# Shaping a minibinder against PSF1

Our starting design is a 65-residue minibinder that lays two helices against the DNA replication complex GINS protein PSF1 from Strongyloidea.

Target sequence: MPIDNENLEGVADQALLLLTQMKRNPDVMPPYNEEAMRACIAKMNELYNLNNECVTRLRSQGERASRELEALMICRNDALQHIRRCCLAYIHARAERIRSYRWRLGGVLPASIKVNAFIYAERIA

Starting design: MKDKKELRKEIFKLMDYLVDIVIKEIISGDPSFGENALSFGKIEQEILNAMIEFIELEEKEEEKK

Computed backbone of the complex, before any changes:
Amino acid sequence: MPIDNENLEGVADQALLLLTQMKRNPDVMPPYNEEAMRACIAKMNELYNLNNECVTRLRSQGERASRELEALMICRNDALQHIRRCCLAYIHARAERIRSYRWRLGGVLPASIKVNAFIYAERIA
Amino acid sequence: MKDKKELRKEIFKLMDYLVDIVIKEIISGDPSFGENALSFGKIEQEILNAMIEFIELEEKEEEKK
């Protein structure tokens, strides 16, 4: 279990890291953060599976016990959707930044961008 | 061996494909399980490699002059 028993504390930290990396580096393309993305997807799947378990229990429980379970399911779903939005914003921001490089390929490219072509935006005249 | 014009076209197609991945994840309604998001980095690397090849072709052209 990659996440401790605090449930929702810090649950979106990896997703927020993705967005922070893009914001800190507006003029370059940082490497794709696959590890953070995998962690976000794993956390979303975990929250989803926990809520599926709750659906089964809701069908077998009385009304009062169900209120507490429903509140927890709502919090989990809200966290899940927040992580989802961050991940979508990340890949959207990356796709748009890469597309912005189209005009540069019609012009002269600096010879020095072999290793990190995504950094060339600062070096193109 | 590709020339620069053909390589530029390939790069643009890959860039358009990345946008298509984003659109698919938005439309799916349940993108937390989208395998396209995990493959995004590989497609970016293909674009990077193609850009490097483009730069190498420019360097060869400058050396001939």

The binder's first helix rests Phe12 and Met15 against the target's Arg102, with which binder Asp16 forms a salt bridge. Its second helix sets Phe40 among target Tyr32, Ile91, Arg94 and Ala95, and pairs Glu44 with target Arg94.

All structures and outcomes here are model predictions, untested by experiment. Each step makes substitutions in the best design so far and is judged against it.

## Step 1

Suppose we swap in Asp30Leu. Is that an upgrade for binding?

Prediction: Yes, an upgrade. Aspartate has no stable contact, whereas leucine packs against target Tyr48 and Leu80, probably suiting this nonpolar patch better than a charge. The binder also shifts, and its Ile26 gains a backbone hydrogen bond to target Arg84. We keep Leu30.

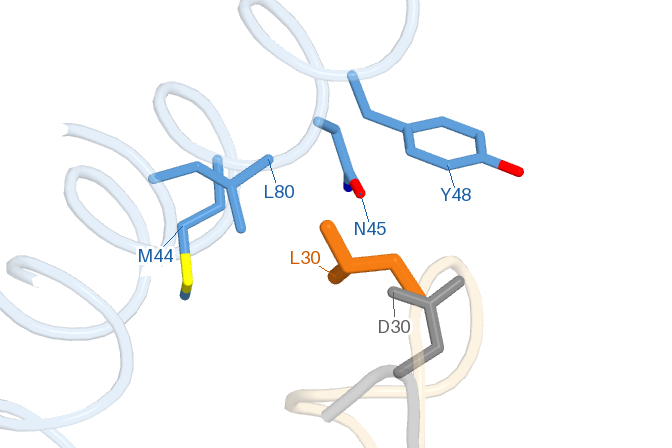
Asp30Leu near target Met44, Asn45, Tyr48 and Leu80, with the old binder overlaid on the new pose, the old side chain gray, the new one orange and target residues blue. Dashes in these pictures mark polar contacts in a single prediction; the discussion ignores those that don't recur across predictions.

## Step 2

Is the target bound less tightly after Gly34Ala?

Prediction: Yes, less tightly. Alanine presses on target Ile41, which glycine only grazes, but binder Leu30 loses target Leu80. Even a methyl group may crowd this close approach. Glycine stays.

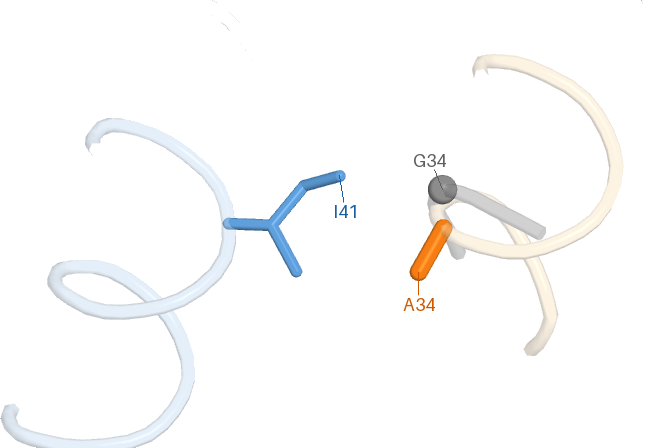
Gly34Ala beside target Ile41.

## Step 3

Your call on Glu25Leu: keep, cut, or indifferent?

Prediction: Keep; binding improves. Both residues touch target Ile91 and make a backbone hydrogen bond to target Arg84, and neighbouring binder residues actually lose contacts. The contacts leave the gain unexplained, though leucine may suit nonpolar Ile91 better than a carboxylate does.

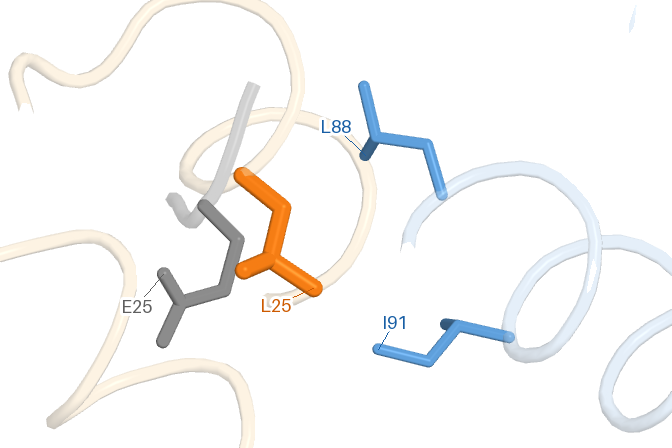
Glu25Leu with target Leu88 and Ile91.

## Step 4

Would you expect Phe40Tyr to destabilise the complex?

Prediction: No, stability likely stays the same. The ring keeps its partners, and the hydroxyl adds a hydrogen bond to the backbone of target Ala95, perhaps only repaying the cost of shedding water. Phe40 remains.

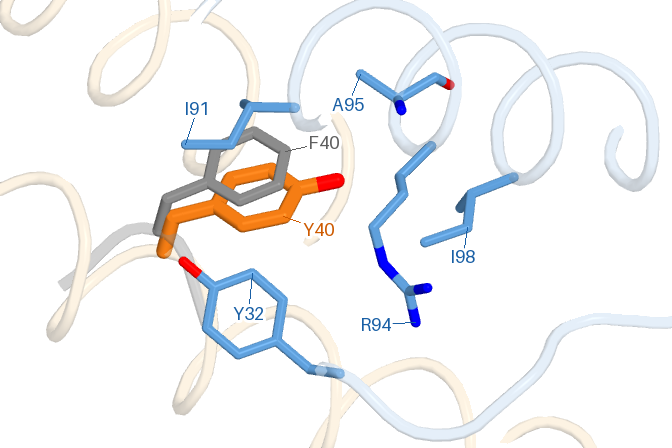
Phe40Tyr among target Tyr32, Ile91, Arg94, Ala95 and Ile98.

## Step 5

Suppose we combine Arg8Leu, Leu25Phe and Leu30Ser. Is that an upgrade?

Prediction: No, a large downgrade. Position 8 loses its hydrogen bond to the backbone of target Leu105. Phe25 reaches target Met37 and Leu88, but Ser30 gives up leucine's packing, by now against target Met44, Asn45 and Tyr48. Step 1 makes that loss a suspect, although we cannot separate the substitutions. All are dropped.

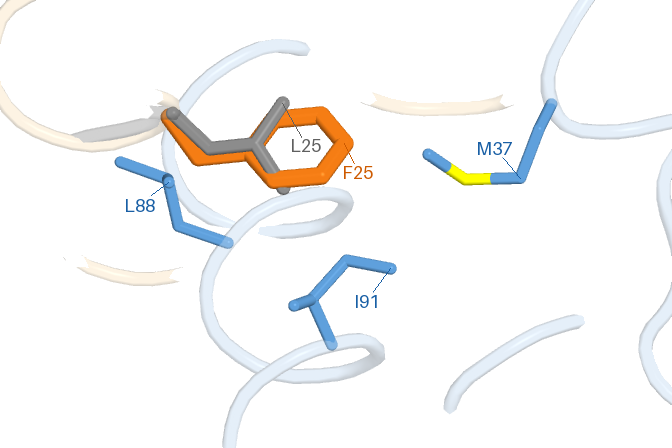
Leu25Phe with target Met37, Leu88 and Ile91, the old binder overlaid on the new pose.

## Step 6

Does Met51Leu loosen the hold on the target?

Prediction: No, it holds about as tightly. The side chain trades target Tyr101 for Leu105, apparently an even exchange of hydrophobic contacts. Met51 stays.

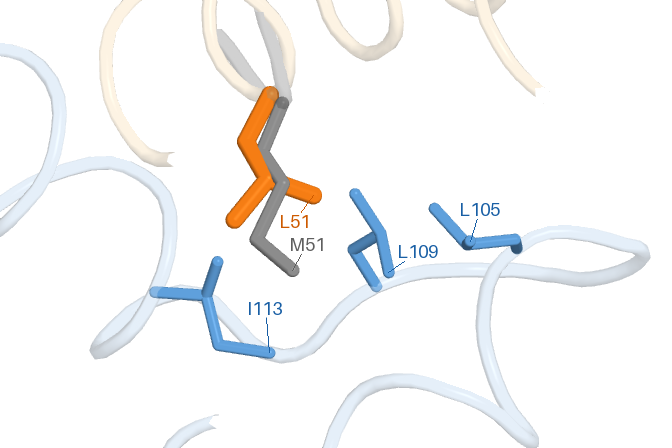
Met51Leu near target Leu105, Leu109 and Ile113.

## Step 7

Keep, cut, or indifferent: Arg8Met, Leu18Lys and Glu44Lys together?

Prediction: Cut; binding worsens sharply. The variant cannot be placed reliably, so its contacts are unknown. Lys44 would put a positive charge where glutamate pairs with target Arg94, Lys18 would bring one near nonpolar target Ile98, and Met8 lacks arginine's hydrogen-bonding group. Any of these could contribute.

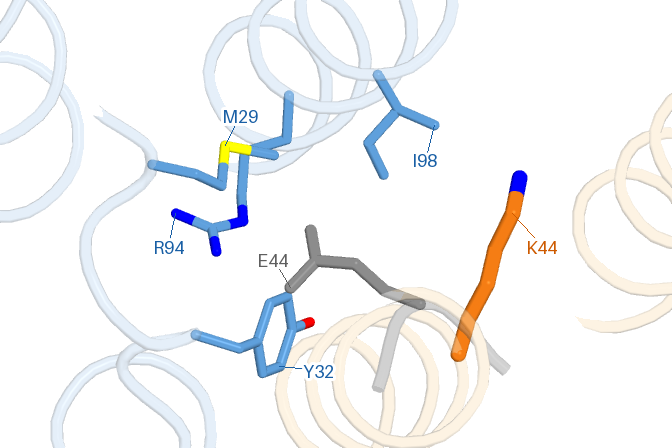
Glu44Lys with target Met29, Tyr32, Arg94 and Ile98, the variant overlaid on the earlier pose.

## Step 8

Would you expect Ile26Glu, Leu48Phe and Phe54Tyr to destabilise the complex?

Prediction: No, it is likely stabilised. Where Leu48 merely brushes target Met29, phenylalanine nestles among Met29, Ile98, Tyr101, Asn116, Ala117 and Tyr120, seemingly filling a hollow. Glu26 adds a hydrogen bond to target His92. Tyr54 turns packing on target Leu105 into a hydrogen bond to its backbone, and leans on Leu109. Binder Glu44 also gains a hydrogen bond to target Tyr120. The credit belongs to the group, and we carry all three forward.

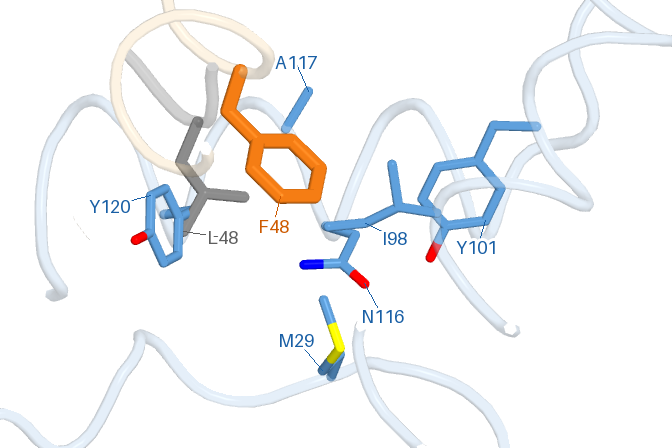
Leu48Phe among target Met29, Ile98, Tyr101, Asn116, Ala117 and Tyr120.

## Step 9

Suppose we try Glu58Lys. Does that upgrade binding?

Prediction: No, more of a wash. Glutamate skims a target loop, while lysine hydrogen-bonds to the backbone of its Gly107. Water may compete well for such a peripheral bond. Glu58 stays.

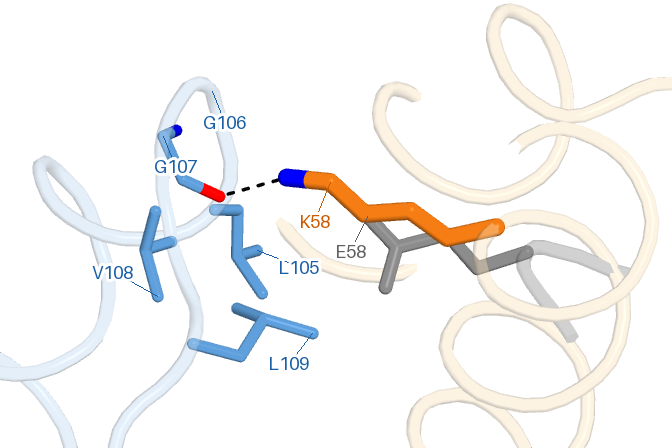
Glu58Lys beside target Leu105, Gly106, Gly107, Val108 and Leu109.

## Step 10

Is the target held less tightly after Ile55Gln?

Prediction: No, about equally. Glutamine keeps target Leu109, gives up Lys114 and Phe118, and hydrogen-bonds to the Gly107 backbone. The polar gain may offset the lost packing. We retain Ile55.

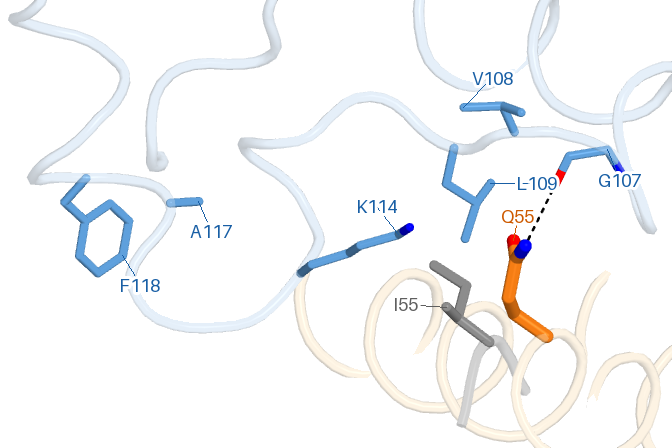
Ile55Gln with target Gly107, Val108, Leu109, Lys114, Ala117 and Phe118.

## Step 11

What is your call on Ile27Lys: keep, cut, or indifferent?

Prediction: Indifferent; binding is flat. Either residue only grazes target Arg84, probably too lightly for charge to matter. Ile27 remains.

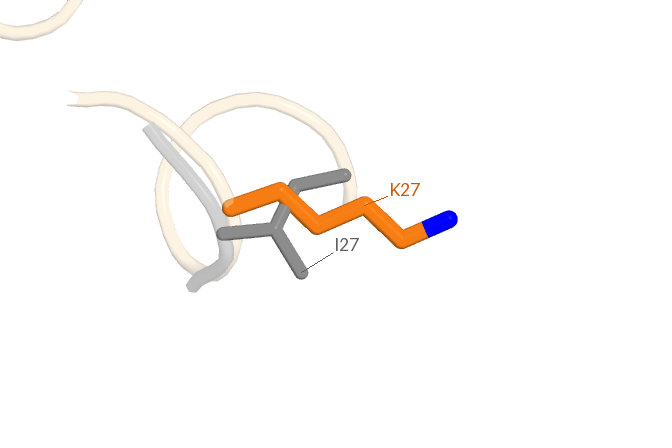
Ile27Lys, with no target residue close enough to draw.

## Step 12

Would Val19Met destabilise the complex?

Prediction: No, stability is likely unchanged. Valine has no lasting contact at this stage, and the longer methionine reaches target Ala95 and Arg99. Pinning down a flexible chain may cancel the benefit. Val19 stays.

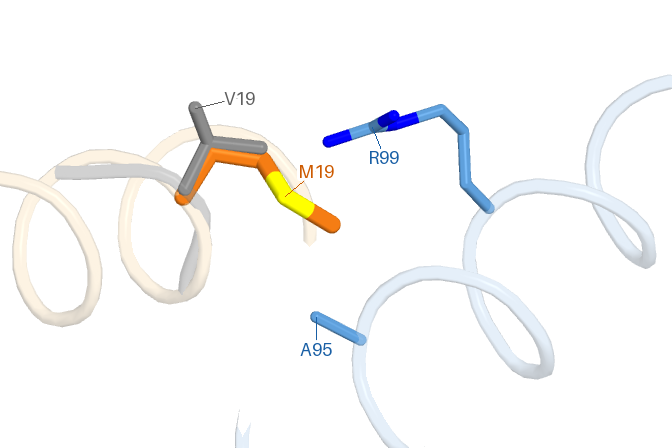
Val19Met with target Ala95 and Arg99.

## Step 13

Suppose someone swaps in Phe33Thr. Is that an upgrade?

Prediction: No, a large downgrade. The ring packs among target Met44, Arg84, Cys87 and Leu88, and small, polar threonine holds none of them. Binder Leu30 also loses target Asn45 and Tyr48, suggesting that Phe33 anchors this whole end. We keep the phenylalanine.

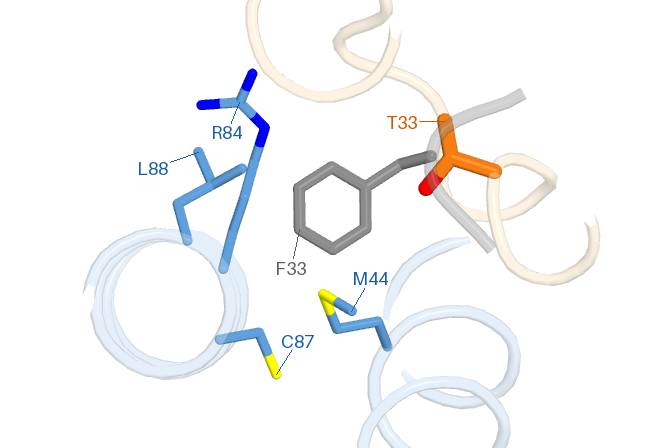
Phe33Thr among target Met44, Arg84, Cys87 and Leu88.

## Step 14

Does Ile23Arg weaken the grip on the target?

Prediction: No, it is about as tight. Neither residue makes a persistent target contact, which probably explains the tolerance. Ile23 stays.

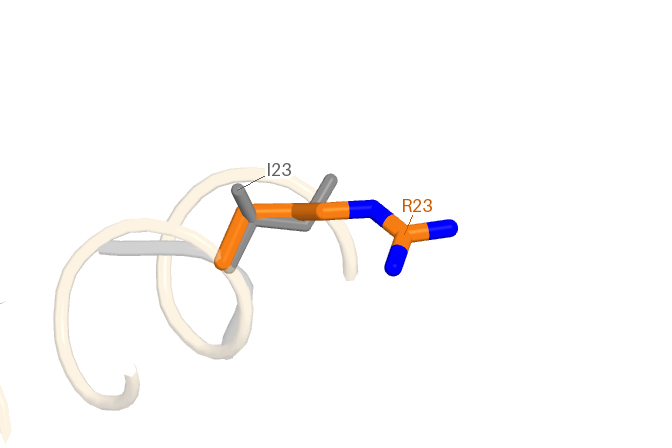
Ile23Arg, with no target residue near enough to show.

## Step 15

And Val22Ala: keep, cut, or indifferent?

Prediction: Indifferent; binding holds level. Valine only brushes target Ile91, His92 and Ala95, so trimming it seems to cost little. Alanine shows a backbone hydrogen bond to His92, but Val22 remains.

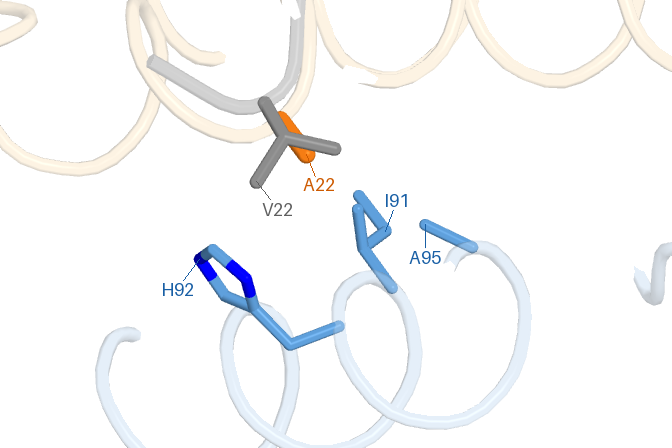
Val22Ala near target Ile91, His92 and Ala95.

## Step 16

Would you expect Ile21Thr, Ala37Val and Glu58Lys to destabilise the complex?

Prediction: No, stability likely stays put. Position 21 remains out of contact, Val37 adds packing on target Ile41 and Ile91, and Lys58 bonds to the backbone of target Gly106. Meanwhile binder Asp16 loses its salt bridge to target Arg102, so gains and losses may cancel. None is adopted.

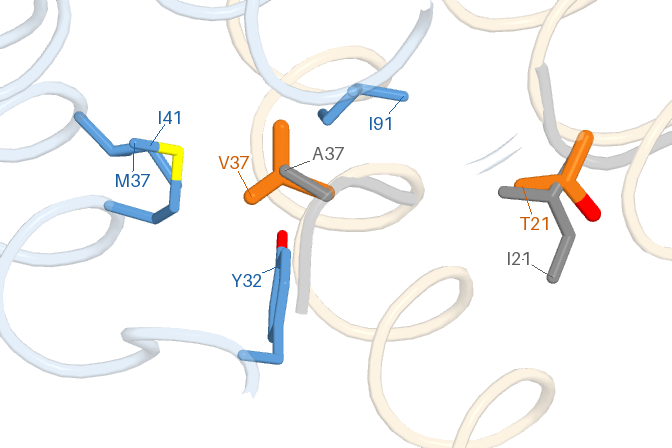
Ala37Val and Ile21Thr, with target Tyr32, Met37, Ile41 and Ile91.

## Step 17

Suppose we make Glu26Ala. Is binding upgraded?

Prediction: No, another wash. Alanine loses the contacts with target His92 but preserves the backbone hydrogen bond to target Arg84. This suggests that step 8 owes more to Phe48, Tyr54 or both than to the glutamate side chain. Glu26 stays.

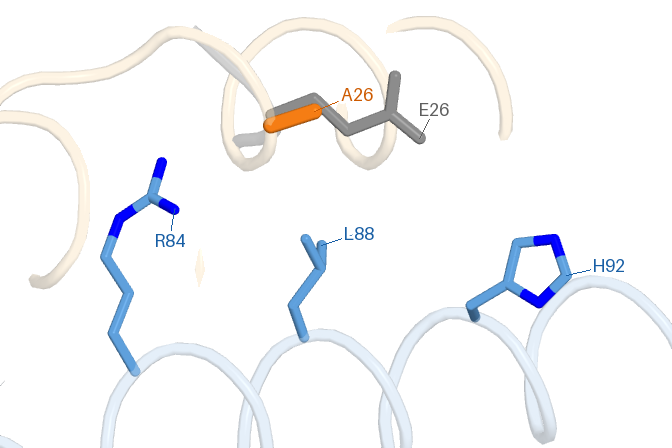
Glu26Ala with target Arg84, Leu88 and His92.

## What this target wants

The best design is the one from step 8, carrying Glu25Leu, Ile26Glu, Asp30Leu, Leu48Phe and Phe54Tyr. It is predicted to bind far better than the start, with a confidently modelled interface.

Final design: MKDKKELRKEIFKLMDYLVDIVIKLEISGLPSFGENALSFGKIEQEIFNAMIEYIELEEKEEEKK

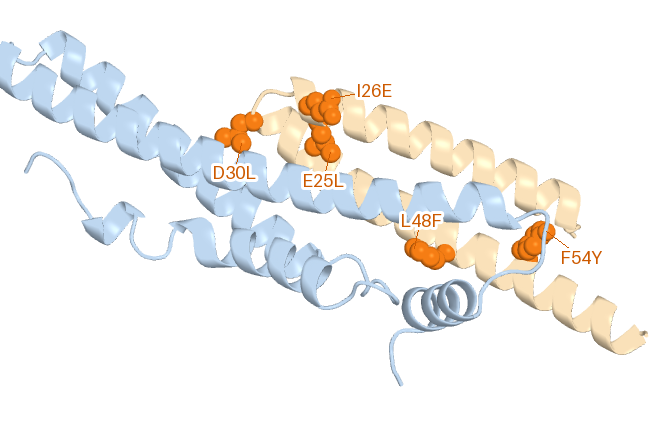
The final complex, target pale blue and binder pale orange, with side chains that differ from the start as orange spheres.

The predictions favor a hydrophobic cluster on the binder: a large ring at 33 against target Met44, Cys87 and Leu88, leucine at 30 against target Tyr48, and leucine at 25 against target Ile91. Further along, they favor either phenylalanine or tyrosine at 40, and Phe48 together with Tyr54, whose separate contributions remain unresolved. Binder Glu44 complements target Arg94, though it is never changed alone.

The predictions argue against shrinking Phe33, enlarging Gly34, or restoring the acids at 25 and 30. They also disfavor the combinations in steps 5 and 7, both of which remove binder Arg8. Binder positions 19, 22, 23, 26, 27, 51, 55 and 58 tolerate the substitutions tried, and an extra hydrogen bond alone brings no predicted gain. What this target appears to reward most is nonpolar bulk where there is room for it.